# A nanobody interface on Synergistales opine dehydrogenase

A phenylalanine in a helix near the target's C-terminus marked this site, alongside a glutamate and a spread of nonpolar side chains. The target was opine dehydrogenase from Synergistales, possibly a single domain of it, and the binder was a 116-residue nanobody. Every structure and binding outcome here came from prediction, not measurement.

Target sequence: MIVHCAAVLLNIGRIESTQGDFRFYCDGVTPTVGKLQELMDSERVAVGKAYGMNLERATEWVKKTYPVQGNSMHELLSKNPIYAGHGADAPKQVRHRYITEDVPNLLVPVVSFARAAGVETPIIDSVITLLSSLTDEDYLETGRNFSCLGLQGLGAQEVLNFVNCGERR

Starting nanobody: EVQLVESGGGLVQAGGSLRLFCAASGFTVSDYLMAWLRQAPGKRREWVALIFVTGKKRYADSVKDRFTISRDNAKNTVSLQMNSLKPEDTAIYFCARLIPGRRALWGQGTQVTVSS

Backbone model:
């Protein structure tokens, strides 16, 4: 899921000041943090639709995966008793796999698919920019963009034509 | 639970043909963007062919007119017909399911070796 990095971003100060001594979901996914996760997920779903895929929303995935009820990421994650245990502690530091793996491997590909399809992802773009700047990495360059997937020859207009028209070589 | 298994690789002489198969379980292949990719020794993984949800297909320039991607929705498989094989086609071939915002699902890969 692409939602871990939002919780890290909006809890960076807490991660550093407590060395991750808080519950990542129960304490870290407040209503406003959950809203960022939902905005990002809506952009991801819109990208999927541009490619003919009806992607499952993060809220629906959590409800299918865990015995929890709720209408928001906040409710589903912060009230989930499975995340109340010791193994749900927050990252000890900002340079954690929820950023160093998830941004380049999950978020950057969404942006690559979006740009090829002419879909705007301003929230995801902003999250990538902030986290890249805060970790001194260029995740758009090093991530799983179209060049890393080998799709660099496909422009946004060519992909849209391909989806809407007959097969091309 | 969800899985891709590639098969059909082997040793073939230049100019020959092979057909690769990718069997999917735990999901329906026609609901997703499916791809064949390959990785030769010492090289980056590169895409070879894509089949879109609509059934439209796209090929890398290096393989177009020689390779054909297909899917069989009744068998829930994706295949790659490879004709006029060249030594530079030697690689491990991977089937993948690509979903924006999810980790790509990969098979274990199947080795294709083209001898001159």
């Amino acid at each position: 899921m692409i939602v871990h990095c939002a919780a890290v971003l909006l809890n960076i100060g807490r991660i550093e000041s407590t060395q991750g001594d808080f519950r990542f979901y129960c304490d870290g996914v407040t209503p406003t943090v959950g809203k960022l996760q939902e905005l990002m997920d809506s952009e991801r779903v819109a990208v999927g639709k541009a490619y003919g895929m009806n992607l499952e929303r993060a809220t629906e995935w959590v409800k299918k995966t865990y015995p929890v009820q709720g209408n928001s990421m906040h409710e589903l994650l912060s009230k989930n008793p499975i995340y109340a245990g010791h193994g749900a502690d927050a990252p000890k530091q900002v340079r954690h796999r929820y950023i160093t793996e998830d941004v380049p491997n999950l978020l950057v590909p969404v942006v690559s698919f979006a740009r090829a399809a002419g879909v705007e992802t301003p929230i995801i773009d902003s999250v990538i920019t902030l986290l890249s700047s805060l970790t001194d990495e260029d995740y758009l360059e090093t991530g799983r963009n179209f060049s890393c997937l080998g799709l660099q020859g496909l422009g946004a207009q060519e992909v849209l034509n391909f989806v809407n028209c007959g097969e091309r070589r | 639970e969800v899985q891709l298994v590639e098969s059909g690789g082997g040793l073939v002489q230049a100019g020959g043909s092979l057909r690769l198969f990718c069997a999917a379980s735990g999901f329906t292949v026609s609901d997703y963007l499916m791809a064949w990719l390959r990785q030769a020794p010492g090289k980056r993984r590169e895409w070879v062919a894509l089949i879109f949800v609509t059934g439209k297909k796209r090929y890398a320039d290096s393989v177009k007119d020689r390779f054909t991607i297909s899917r069989d929705n009744a068998k829930n498989t994706v295949s790659l017909q490879m004709n006029s094989l060249k030594p530079e086609d030697t690689a491990i071939y991977f089937c993948a399911r690509l979903i924006p915002g999810r980790r790509a699902l990969w098979g274990q890969g199947t080795q294709v070796t083209v001898s001159s």

Numbering ran sequentially along each chain, without an antibody scheme. Each candidate was compared with the parent sequence, meaning the best design up to that point. All changes were in the binder and came in pairs, so their individual roles could only be inferred.

## CDR3 and the nonpolar surface

P100L+R103Y was strongly disfavored by the calculation. Binder P100 had rested against target V47, M53, L55 and F113, while R103 had only grazed target E101, N105 and L106. The candidate could not be placed reliably. Leucine kept the nonpolar character, but may have lost a loop shape set by the proline ring.

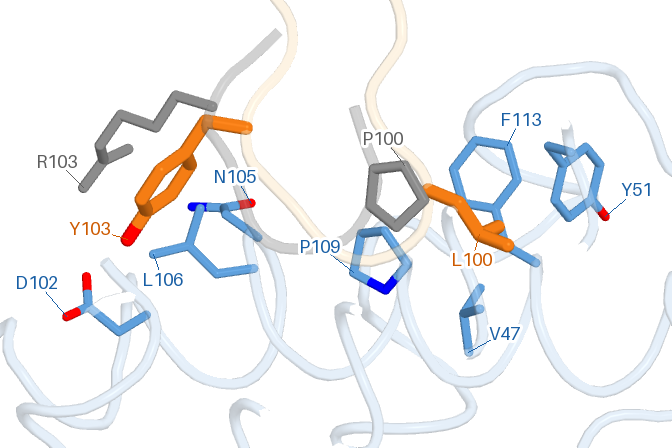
P100L+R103Y overlaid on the earlier pose near target V47, N105 and F113, with old side chains gray, new ones orange and target residues blue. Each close-up shows one of several predicted models, with close polar atoms joined by dashes; the text counts only contacts that most of the models share.

The predicted effect of L33I+F52R was sharply negative. In CDR2, F52 had lain against target Y51, F162 and V163, whereas L33 in CDR1 had brushed target M53 and F113. No dependable binding mode emerged, plausibly because arginine brought a charge into an aromatic, nonpolar cluster.

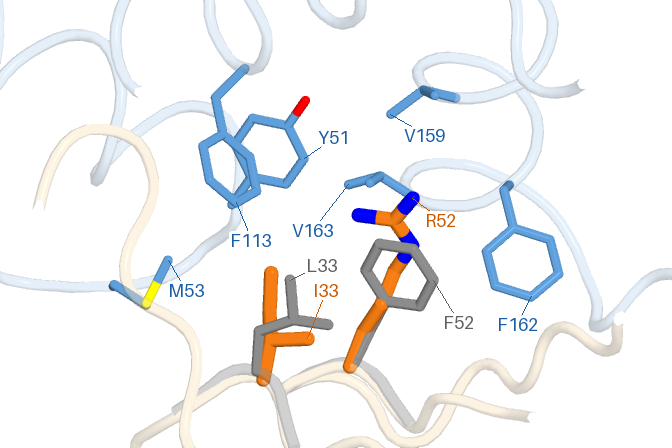
L33I+F52R overlaid on the earlier pose, with target Y51, M53, F162 and V163.

R58F+R103A underperformed badly in silico. Binder R58 had formed a salt bridge with target E158 and leaned on F162, while R103 was peripheral. Phenylalanine could not supply that charge pairing, which may explain why the position of the nanobody became uncertain.

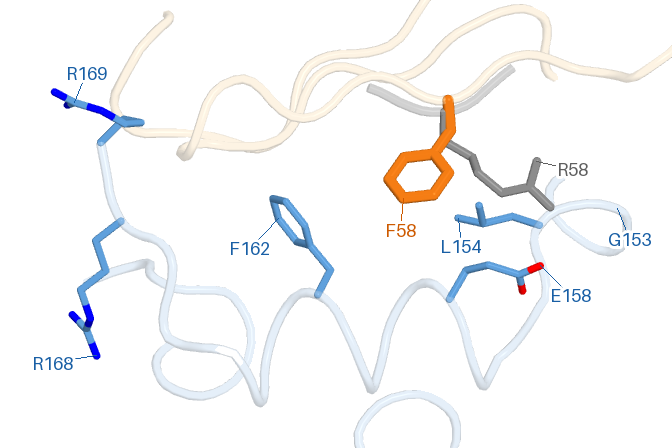
R58F beside target L154, E158 and F162.

L98D+R102K was predicted to destabilize the complex severely. Binder L98 had made light contact with target M53 and F113, and R102 with target L106. The calculation settled on no convincing pose. Lysine preserved the charge at 102, so the likelier cause was a carboxylate at 98 facing a hydrophobic surface. The starting sequence remained the parent.

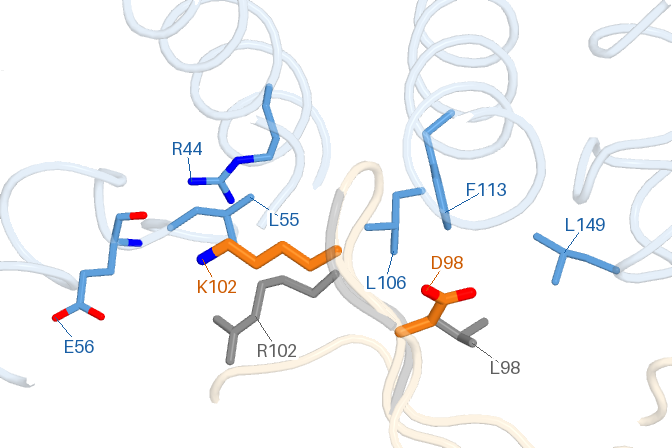
L98D+R102K overlaid on the earlier pose, with target R44, L106, F113 and L149.

## CDR2 and the C-terminal backbone

T54N+K56N was predicted to be beneficial. Binder T54 had scarcely reached target V163, and K56 had lain along target F162 and G166. Both asparagines now hydrogen-bonded to the backbone of F162, and N56 also bonded to that of E167 while resting against both residues. Short amides appeared well suited to the backbone groups available where this helix ended. The candidate became the parent sequence.

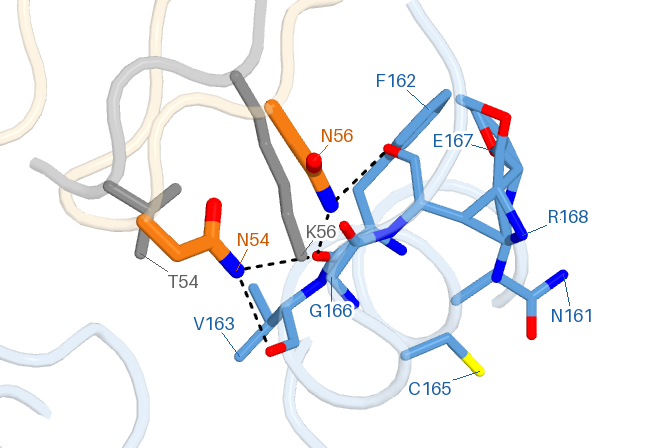
T54N+K56N beside target F162, V163, C165 and E167.

## Charges and side-chain size around the site

The calculation favored K57G+R102E. Position 57 only skimmed target F162, before and after. Binder R102 had sat near the like charge of target R44, and E102 instead made faint contact with that arginine and L106. Relief of repulsion was a reasonable explanation, although no salt bridge appeared.

Binder N54 also gained contact with target V163 and a hydrogen bond to the C165 backbone. Meanwhile, binder L37 and L50 lost their contacts with target G150 and L154, respectively, and W47 lost its backbone hydrogen bond to G150. Both changes were carried forward.

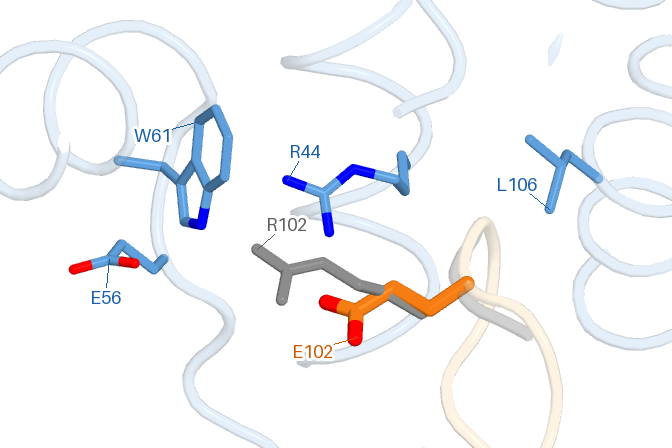
R102E with target R44, E56 and L106.

R58K+L98F outperformed the parent sequence in silico. Like the arginine, K58 paired with target E158 and lay against L154 and F162. Where L98 had barely reached target M53 and F113, F98 nestled against F113, L149 and L151, suggesting that the larger ring filled this hydrophobic space better.

In the framework, binder L37 and W47 recovered their interactions with target G150, and binder R44 hydrogen-bonded to target S147. The losses were binder L33 against target M53, the nonpolar contact of N54 with target V163, and a salt bridge from R103 to target D102. This candidate became the new parent.

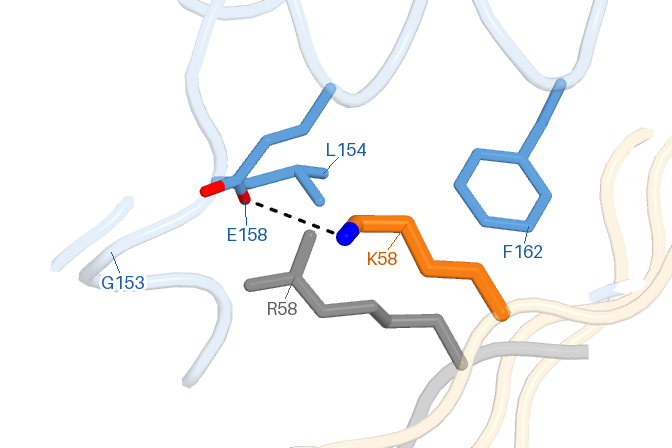
R58K beside target L154, E158 and F162.

G101K+R103T was predicted to be highly deleterious. Binder G101 had sat loosely by target I2, R44, L106 and V110, and R103 had rested on target N105. No trustworthy pose was found. A lysine at 101 may have crowded the loop and placed positive charge near target R44 again.

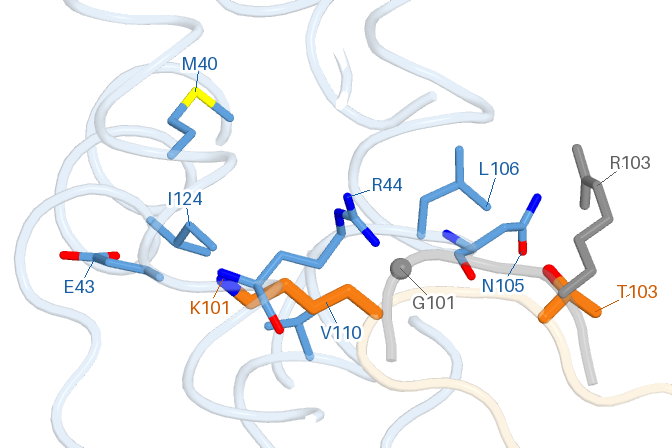
G101K+R103T overlaid on the earlier pose, with target R44, N105, L106 and V110.

## The aromatic contacts

Y32A+F98R had a large negative predicted effect. Binder Y32 had covered target M53, and F98 had engaged target F113, L149 and L151. Neither replacement held a consistent contact, and the nanobody adopted a different pose. Alanine was probably too short, and arginine too polar, to take over from these rings.

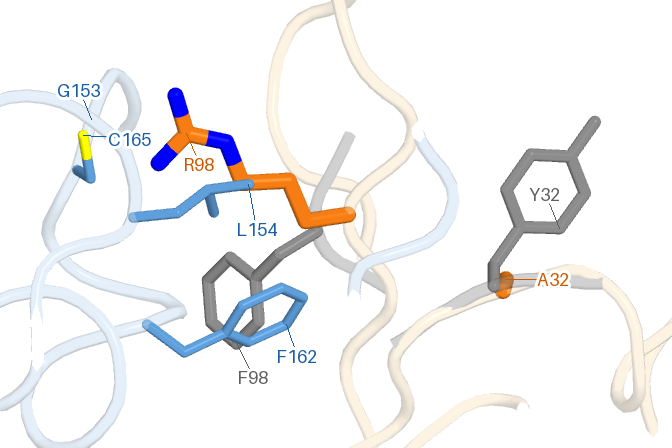
Y32A+F98R, with the old binder overlaid on the new pose near target L154, F162 and C165.

L50F+F52D fell far below the parent sequence in silico. Position 50 exchanged target L154 for Y51 and L151, while D52 kept target Y51 but lost F162 and V163. The pose shifted, and binder L37, R44 and W47 gave up interactions with target G150 and S147.

New contacts did not compensate: binder V53 bonded to the backbone of target Y51, F98 met target F146, and R103 paired with target D102. As with arginine earlier, a charge at 52 seemed ill suited to its nonpolar neighbors.

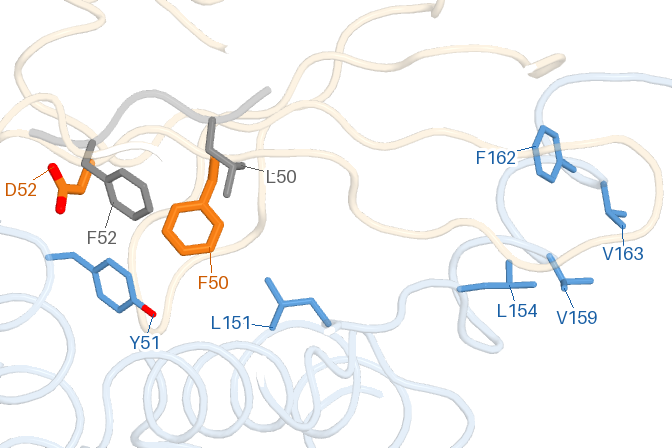
L50F+F52D among target Y51, L151, F162 and V163.

Y32K+F98W was disfavored by the calculation. K32 did not maintain the tyrosine's contact with target M53. W98 kept target F113 but traded L149 and L151 for P109 and V110, and binder I99 lost target L55. The bulkier indole may have been unable to sit where the phenyl ring had.

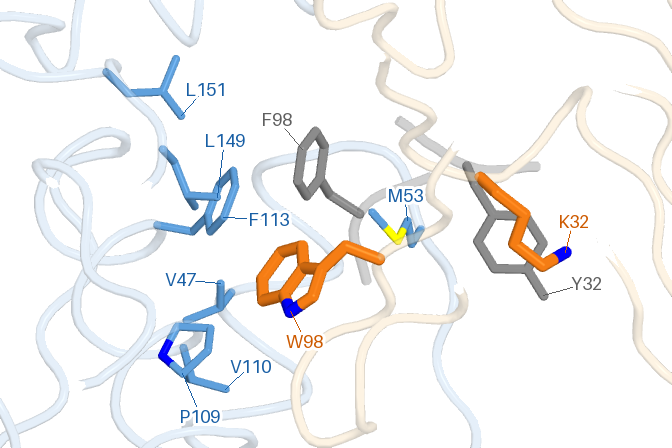
Y32K+F98W with target M53, V110, F113 and L149.

## The helix end and the hydrophobic patches

N54T+N56G was predicted to destabilize the complex. In the parent, binder N54 had hydrogen-bonded to the backbone of target F162, V163 and C165, and N56 to that of F162, C165 and E167. Neither threonine nor glycine kept a persistent contact, supporting a joint role for the two amides.

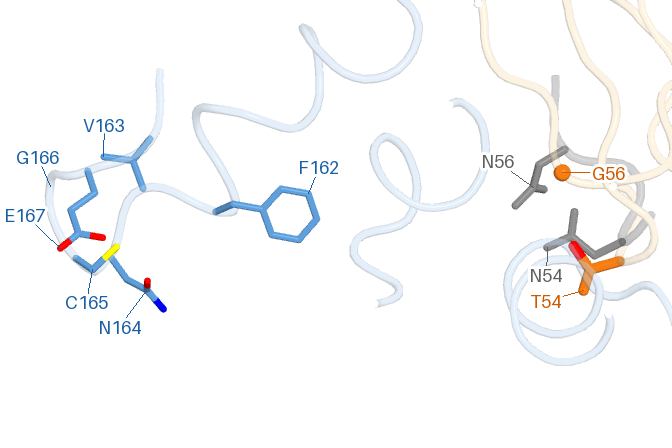
N54T+N56G beside target F162, V163, C165 and E167.

The predicted effect of Y32W+F98M was negative. W32 retained the contact with target M53, which binder L33 now also reached. M98 touched target F113 and L151 but not L149. A flexible methionine may have filled the space less completely than phenylalanine, though a cost from the tryptophan could not be excluded.

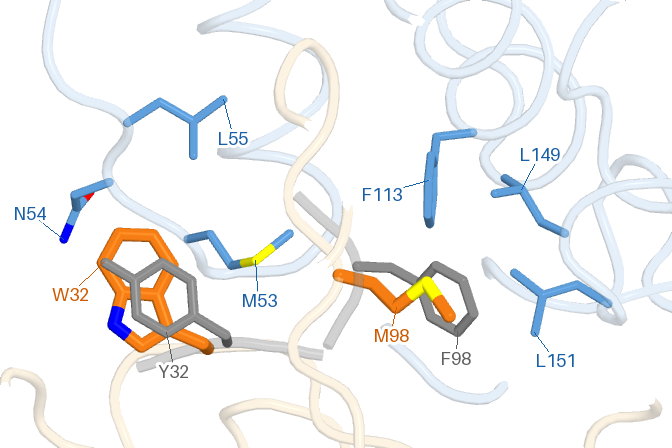
Y32W+F98M with target M53, F113, L149 and L151.

F52H+F98L was heavily disfavored by the calculation. H52 kept target Y51 and F162 but lost V163, and L98 fell back to glancing contact with target M53 and F113. Binder L33 gained target M53, but N54 lost its hydrogen bonds to target F162 and V163, and binder R44 its bond to target S147. A smaller, more polar ring and a smaller aliphatic side chain probably left both patches underfilled.

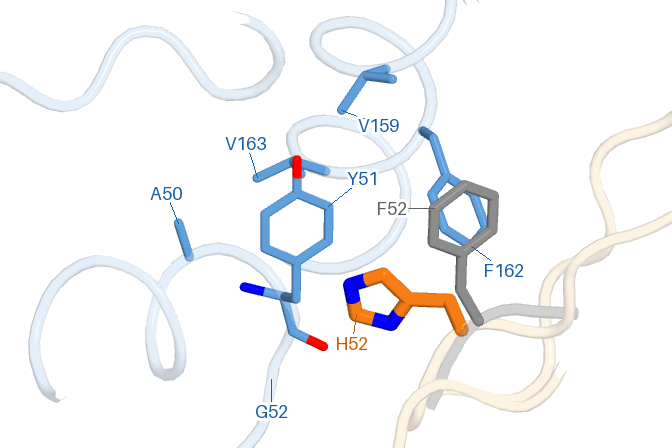
F52H among target Y51, V159, F162 and V163.

N54I+K58R underperformed in silico. I54 rested against target F162, but its side chain could not replace the amide's hydrogen bonds, and binder N56 also lost its bond to the F162 backbone. R58 kept target E158 and F162 while losing L154, and binder R44 no longer bonded to target S147. With the salt bridge intact, the disrupted backbone network was the more plausible cause.

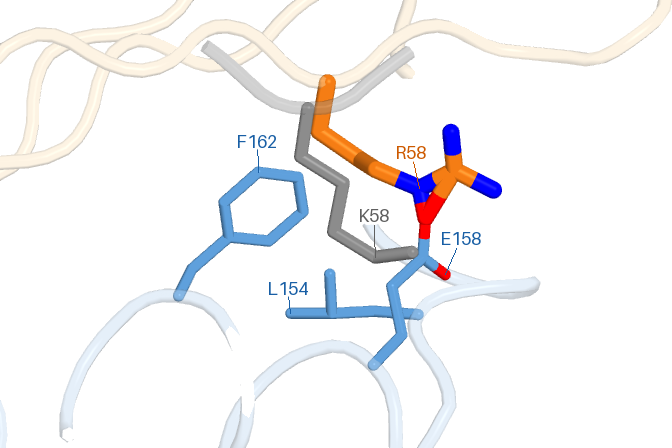
K58R beside target L154, E158 and F162.

## The resulting interface

The best design carried T54N+K56N+K57G+R58K+L98F+R102E. It far outperformed the starting nanobody in silico, and its interface was predicted with confidence.

Final nanobody: EVQLVESGGGLVQAGGSLRLFCAASGFTVSDYLMAWLRQAPGKRREWVALIFVNGNGKYADSVKDRFTISRDNAKNTVSLQMNSLKPEDTAIYFCARFIPGERALWGQGTQVTVSS

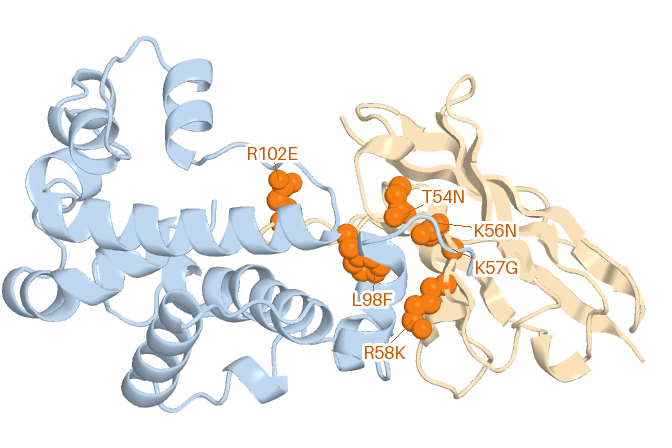
The final complex, with the target pale blue, the binder pale orange and side chains differing from the start as orange spheres.

The predictions favored two binder phenylalanines: F52 against target Y51, F162 and V163, and F98 against target F113, L149 and L151. They also favored asparagines at 54 and 56 to engage the target backbone from F162 to E167, and a positive side chain at 58 for target E158. Near target R44, glutamate at binder 102 was preferred to arginine, though only tested together with K57G.

Binder Y32, I99 and P100 covered the target's nonpolar surface around V47, M53 and L55, while framework L37, R44 and W47 met the stretch from target S147 to Q152. Within the limits of paired changes, the predictions argued against charges at 52 or 98, other ring sizes there, loss of the two amides or the charge at 58, and replacement of P100 or G101.